An exposed leucine stood out in the binding site of this XRE family transcriptional regulator from Bacillota, offering a hydrophobic knob on a surface otherwise rich in arginine and lysine.

Target sequence: MTKETIAEKLLKLRSKKPRYEVAKEVGISLSALQMYENGQRIPRDDIKVRIANYYKVSVEAIFFDTKPHESCGSNEERRKTS

Starting minibinder, 81 residues: QFHMPLSAISKRELKRMIKREIRRNGTSINSAKNVMRRFLRMQVKPGSKSEKAEVLDILSDAFLDLGFSDSTIYRIMEMAA

Computed backbone of the complex, before any changes:
Amino acid sequence: MTKETIAEKLLKLRSKKPRYEVAKEVGISLSALQMYENGQRIPRDDIKVRIANYYKVSVEAIFFDTKPHESCGSNEERRKTS
Amino acid sequence: QFHMPLSAISKRELKRMIKREIRRNGTSINSAKNVMRRFLRMQVKPGSKSEKAEVLDILSDAFLDLGFSDSTIYRIMEMAA
Repeated sequence: MTKETIAEKLLKLRSKKPRYEVAKEVGISLSALQMYENGQRIPRDDIKVRIANYYKVSVEAIFFDTKPHESCGSNEERRKTS
Repeated sequence: QFHMPLSAISKRELKRMIKREIRRNGTSINSAKNVMRRFLRMQVKPGSKSEKAEVLDILSDAFLDLGFSDSTIYRIMEMAA
């Protein structure tokens, strides 16, 4: 997944909300949110979860392709090995 | 392509005007709040959520450019409700 594709999804999800509102509710800096939305940096894993929870979507919907991995593209089970 | 002077220029110019007003009035939270309220009143049509969000983004960018911390920006924006 490219930084640009992630940035596009984040901007679309934020839509008409002001950036400060999202940054505050997610618990990240305005500068960090700006970097993610500009495609300059990918968030760390804990921040990915916070962002996905805020927008009420899966982490995969924003940060991963839903498909061409080993097994996750569609509703695969995630405990096949452990 | 002929651009309208209202929309394309006003974003960049608006940010410059905000920064200038903050520099003139000082960087205290109360001064920044008053500047923010003034620009929201002048630039946002009543009831326009999209214009409000746009102006708030420009305001936060101006505060960041001037070195305000995120926590200070959040306080300013919450106080001007």

All structures and outcomes described here were computed, and none was measured in an experiment.

That leucine, the target's L30, lay against binder residues L64, D70, I73 and Y74, on helices 3 and 4. The binder's D57, D61 and E78 formed salt bridges with the target's R14, R19 and K24, respectively. Each variant was made from the best design so far and compared with it, and its swaps were kept only if it did better.

## Variant 1: A53E and D57N

Binder A53 had rested on target K16, K17 and P18, while D57 paired with R14 and hydrogen-bonded to the R19 backbone. With A53E and D57N, the modelled interaction became far weaker, and no reliable pose emerged. Neutralizing the aspartate probably cost the salt bridge, though the larger glutamate may also have crowded the target loop.

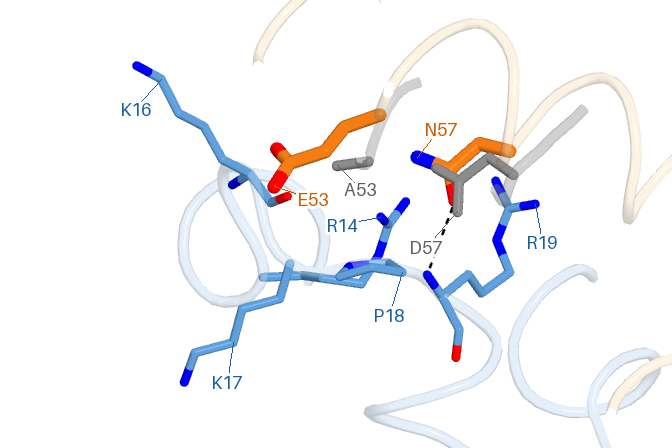
D57N and A53E near target R14, K16, P18 and R19, with old side chains gray, new ones orange and target residues blue. The close-ups each come from a single predicted structure, whose polar contacts are dashed; only those that persist from model to model count as bonds in the text.

## Variant 2: D61S and F68Y

D61S removed the acid paired with target R19, and F68Y altered a loop residue with no lasting target contact. The pair was predicted to boost binding and was kept. S61 hydrogen-bonded to target Q34, while Y68 stayed unengaged and binder D57 lost its packing on R19. A small, neutral polar group may suit position 61, although neither swap was tested alone.

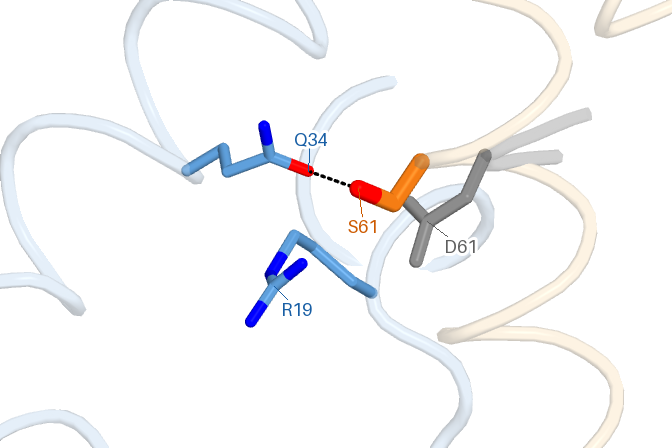
D61S beside target R19 and Q34.

## Variant 3: L64F and Y74A

L64F enlarged a residue touching target L30 and S31, while Y74A removed a ring that lay on Y20 and K24 and hydrogen-bonded to the I28 backbone. Predicted binding fell sharply, and the binder could not be placed with confidence. Lost aromatic packing, crowding near L30, or both could have been responsible.

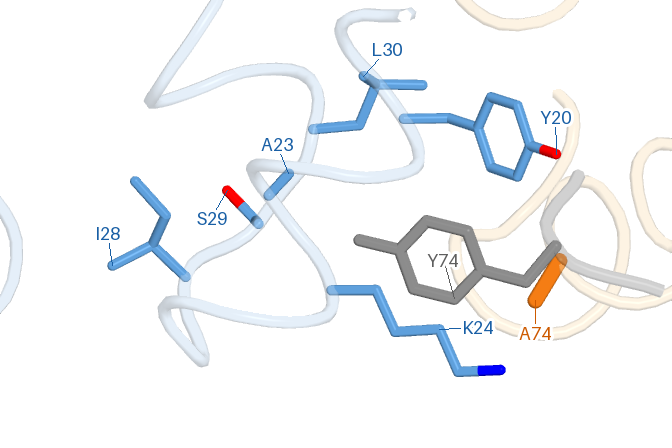
Y74A laid onto the earlier pose, near target Y20, K24, I28 and L30.

## Variant 4: L64I and Y74F

L64I reshaped the side chain on target L30 and S31, and Y74F removed the hydroxyl that reached I28. The modelled interaction was about as strong as before, so neither was kept. I64 added a contact with target Q34, and F74 lay against Y20, A23 and L30. The hydrogen bond seemed dispensable while the ring remained, unless isoleucine compensated for it.

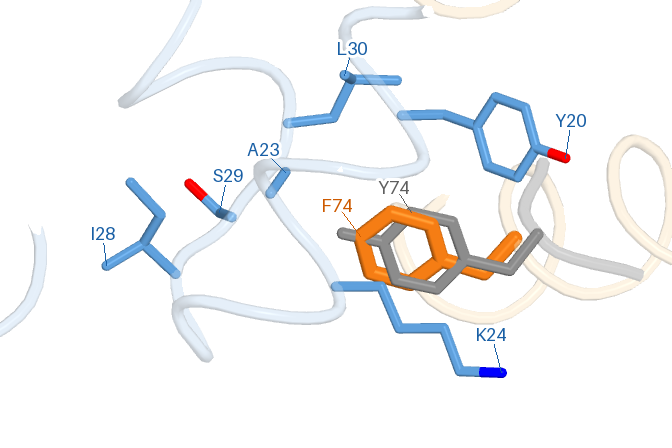
Y74F among target Y20, A23, I28 and L30.

## Variant 5: A53V and D70M

A53V added bulk against target K16 and P18, while D70M replaced an aspartate that touched S29 and hydrogen-bonded to the L30 backbone. Together they were predicted to diminish binding greatly, leaving the pose uncertain. Methionine is a poor hydrogen-bond acceptor, which offered one explanation, but valine may have contributed.

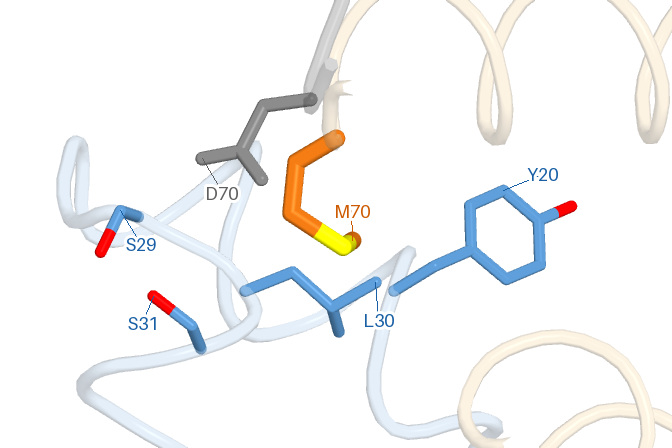
D70M superimposed on the earlier pose, near target S29, L30 and S31.

## Variant 6: L56Y and D57E

L56Y put a ring where leucine had met target P18, and D57E lengthened the acid holding R14 and the R19 backbone. The modelled interaction weakened greatly, with no dependable pose. Since the charge was preserved, the likely trouble was geometric: an overlong acid or an oversized neighbor.

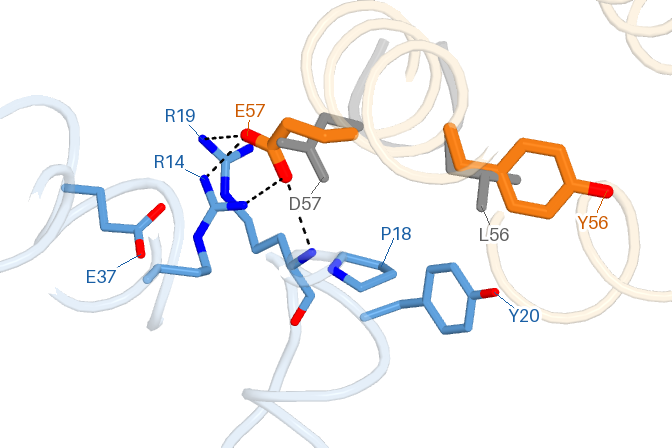
D57E and L56Y near target R14, P18 and R19.

## Variant 7: A8S and L59G

A8S changed a binder loop and L59G changed helix 3, both at positions without steady target contact. The modelled interaction grew stronger, and both swaps were carried forward. Neither new residue engaged the target, but binder K49 now leaned on target K16. A subtle helix adjustment was possible, though the contacts left the gain largely unexplained.

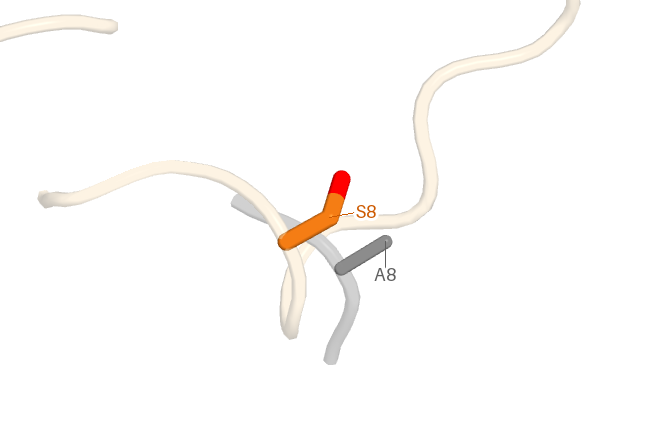
A8S, with no target residue close enough to draw.

## Variant 8: D57H and S61L

D57H replaced the partner of target R14 and R19, and S61L replaced the serine bonded to Q34. Predicted binding dropped steeply, and no convincing pose was found. Histidine lacks the negative charge and leucine lacks the hydroxyl, so both polar attachments may have failed.

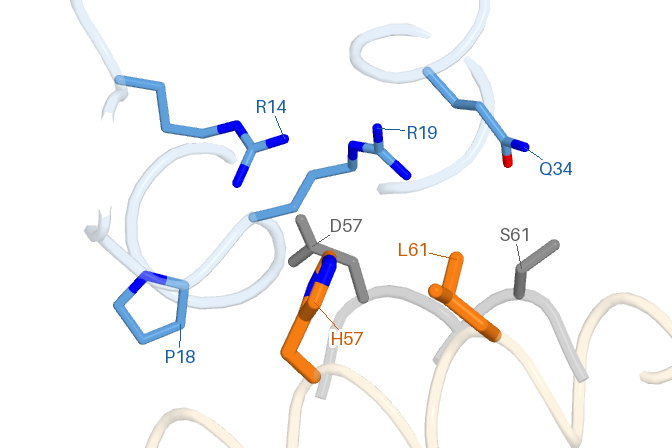
D57H and S61L near target R14, R19 and Q34.

## Variant 9: A53V and Y74K

A53V enlarged the alanine on target K16 and P18, while Y74K replaced the ring spanning Y20, K24 and L30. The result was a much weaker modelled interaction. V53 also reached target K17, but K74 missed L30 and binder K49 left K16. Lysine probably covered the hydrophobic surface poorly and brought a like charge near K24, although valine's share was unresolved.

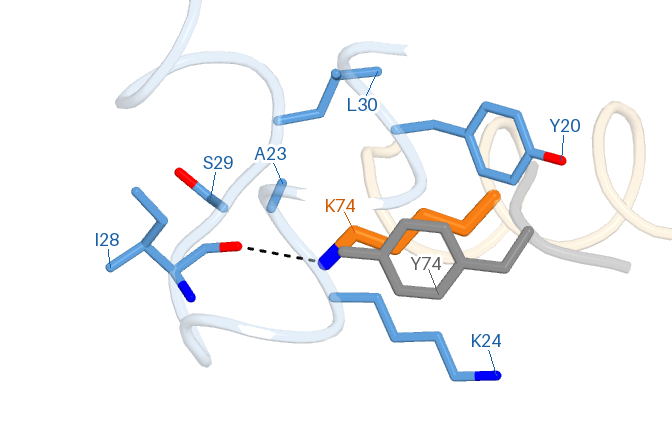
Y74K facing target Y20, K24 and L30.

## Variant 10: L64R and Y74M

Binder L64 had touched target L30 and S31, and Y74 had covered Y20, K24 and L30. Swapping in L64R and Y74M was predicted to diminish binding severely. The pose became unreliable, plausibly because a charged group and a flexible chain made a poor enclosure for L30.

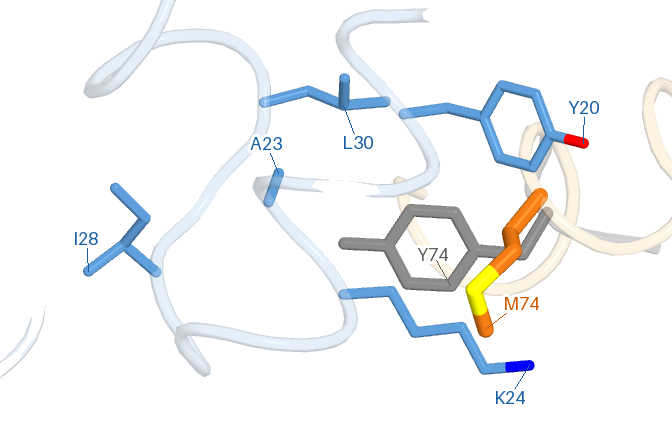
Y74M placed on the earlier pose, near target Y20, K24 and L30.

## Variant 11: L64Q and I73Q

L64Q and I73Q put polar amides in place of hydrophobic side chains resting on target L30. The modelled interaction became much weaker, and the binder had no well-defined placement. Burying amides against leucine would strip away their water without supplying new hydrogen bonds, a likely source of the loss.

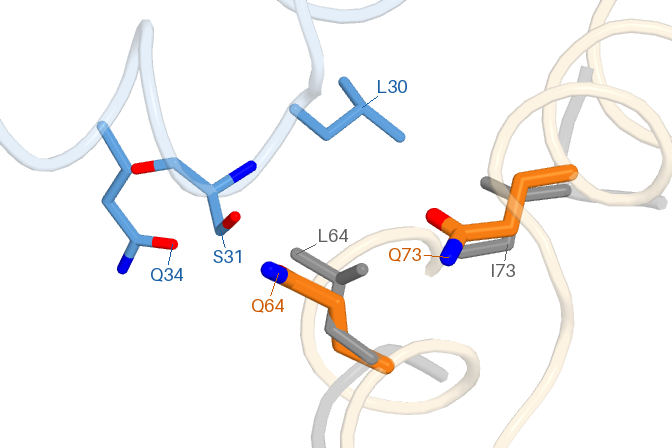
L64Q and I73Q near target L30, S31 and Q34.

## Variant 12: Y74L and M77L

Y74L replaced the ring on target Y20, K24 and L30, and M77L changed another neighbor of Y20. Computed binding declined greatly. Both leucines still touched Y20, but L74 lost L30, even as binder S60 gained contact with it. Hydrophobicity alone seemed insufficient here without the original reach and shape.

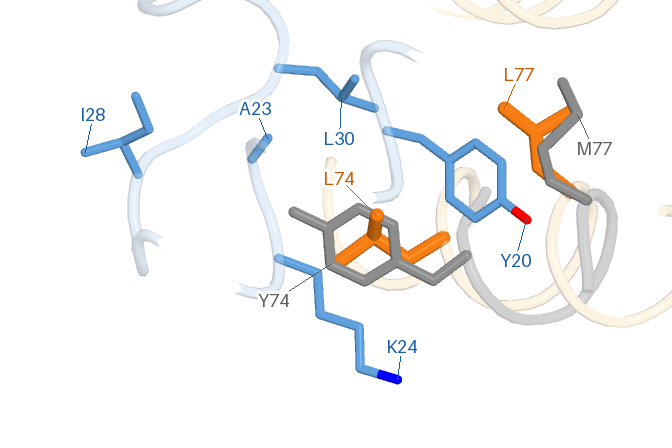
Y74L and M77L near target Y20, K24 and L30.

## Variant 13: A53M and A81D

A53M lengthened the residue against target K16 and P18, while A81D added charge at the binder's end, which had only grazed Y20. The pair was predicted to diminish binding sharply, and no trustworthy pose remained. Crowding at position 53 would fit the earlier glutamate and valine variants, though each carried a second swap.

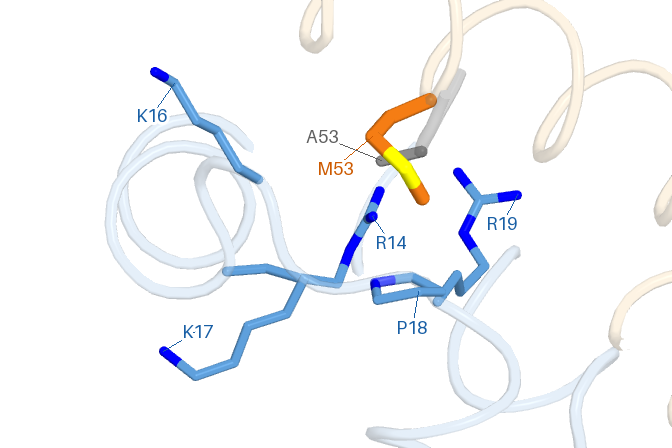
A53M beside target K16, K17 and P18.

## Variant 14: L56A and D57Y

L56A trimmed the side chain on target P18, and D57Y replaced the acid engaging R14 and R19. A far weaker modelled interaction followed, without a settled pose. As with the other replacements of D57, losing a short, charged hydrogen-bond acceptor was a plausible cause, perhaps compounded by reduced packing on P18.

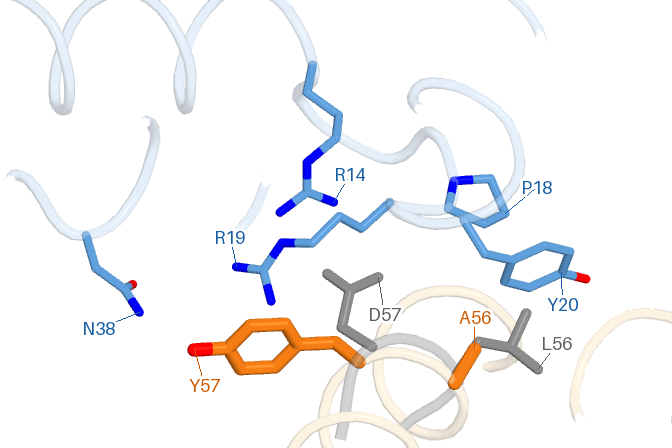
D57Y and L56A near target R14, P18 and R19.

## Variant 15: Y74I and M77A

Y74I and M77A shrank residues lying on target Y20, of which Y74 also met K24 and L30. Predicted binding suffered a large loss. Both new residues retained Y20, but I74 reached neither K24 nor L30, suggesting that the smaller pair left too much of this surface uncovered.

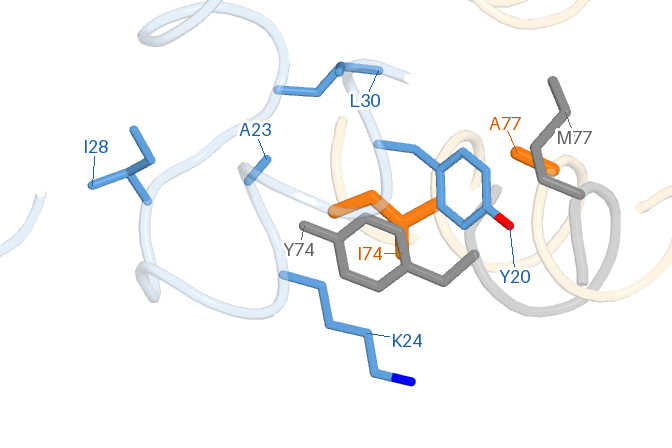
Y74I and M77A near target Y20, K24 and L30.

## Variant 16: L64F and E78Q

L64F enlarged the leucine on target L30 and S31, while E78Q neutralized a glutamate that touched Y20 and paired with K24. The modelled interaction weakened drastically, and the binder's placement was unclear. Phenylalanine may again have been too bulky, but loss of the salt bridge could also account for this.

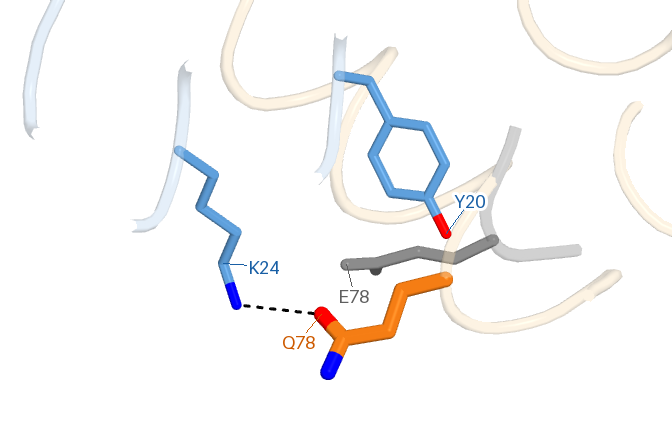
E78Q beside target Y20 and K24.

## Variant 17: S50A and S60T

S50A and S60T changed helix 3 serines that had only brushed target K16 and L30, respectively. These swaps were predicted to boost binding and were retained. A50 now sat against K16, and T60 against L30. Alanine's preference for helices and threonine's extra methyl group may each have helped firm up a marginal contact.

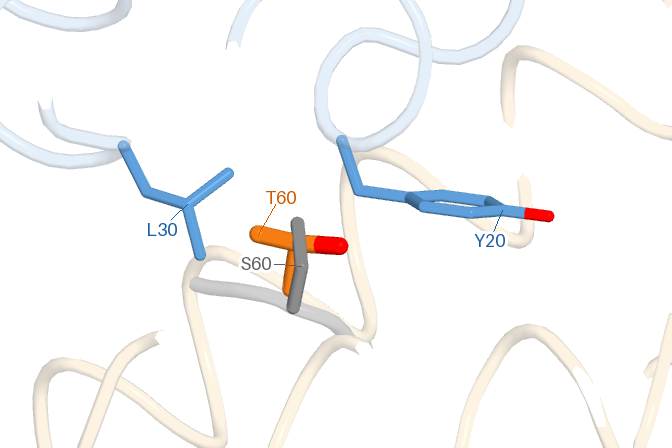
S60T near target Y20 and L30.

## The final design and the target's preferences

Variant 17 was the best overall, carrying A8S, S50A, L59G, S60T, D61S and F68Y. Its modelled interaction was far stronger than that of the starting design, and its interface was predicted with confidence.

Final sequence: QFHMPLSSISKRELKRMIKREIRRNGTSINSAKNVMRRFLRMQVKPGSKAEKAEVLDIGTSAFLDLGYSDSTIYRIMEMAA

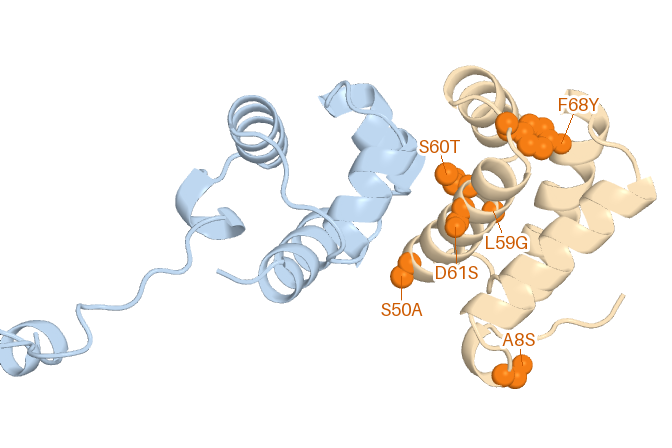
The final complex, with the target pale blue, the binder pale orange and side chains that differ from the start as orange spheres.

The predictions favored surrounding target L30 with nonpolar surface from binder T60, L64, I73 and Y74, while D70 hydrogen-bonded to its backbone. Position 64 appeared to suit leucine or isoleucine, and position 74 an aromatic ring reaching from target L30 to Y20, where binder M77 also rested.

Around this patch, they favored a short acid at binder position 57 for target R14 and the R19 backbone, glutamate at 78 for K24, and serine at 61 for Q34. Binder K49, A50, A53 and L56 lined the target loop at K16 and P18, with small side chains apparently preferred at 50 and 53.

The predictions disfavored variants that replaced binder D57, enlarged A53, removed the ring at 74, put aromatic or polar groups at 64, or gave up the acids at 70 or 78. Because swaps came in pairs, these preferences remained inferences. The predicted gains came from modest changes around and away from the central contacts, with those contacts left in place.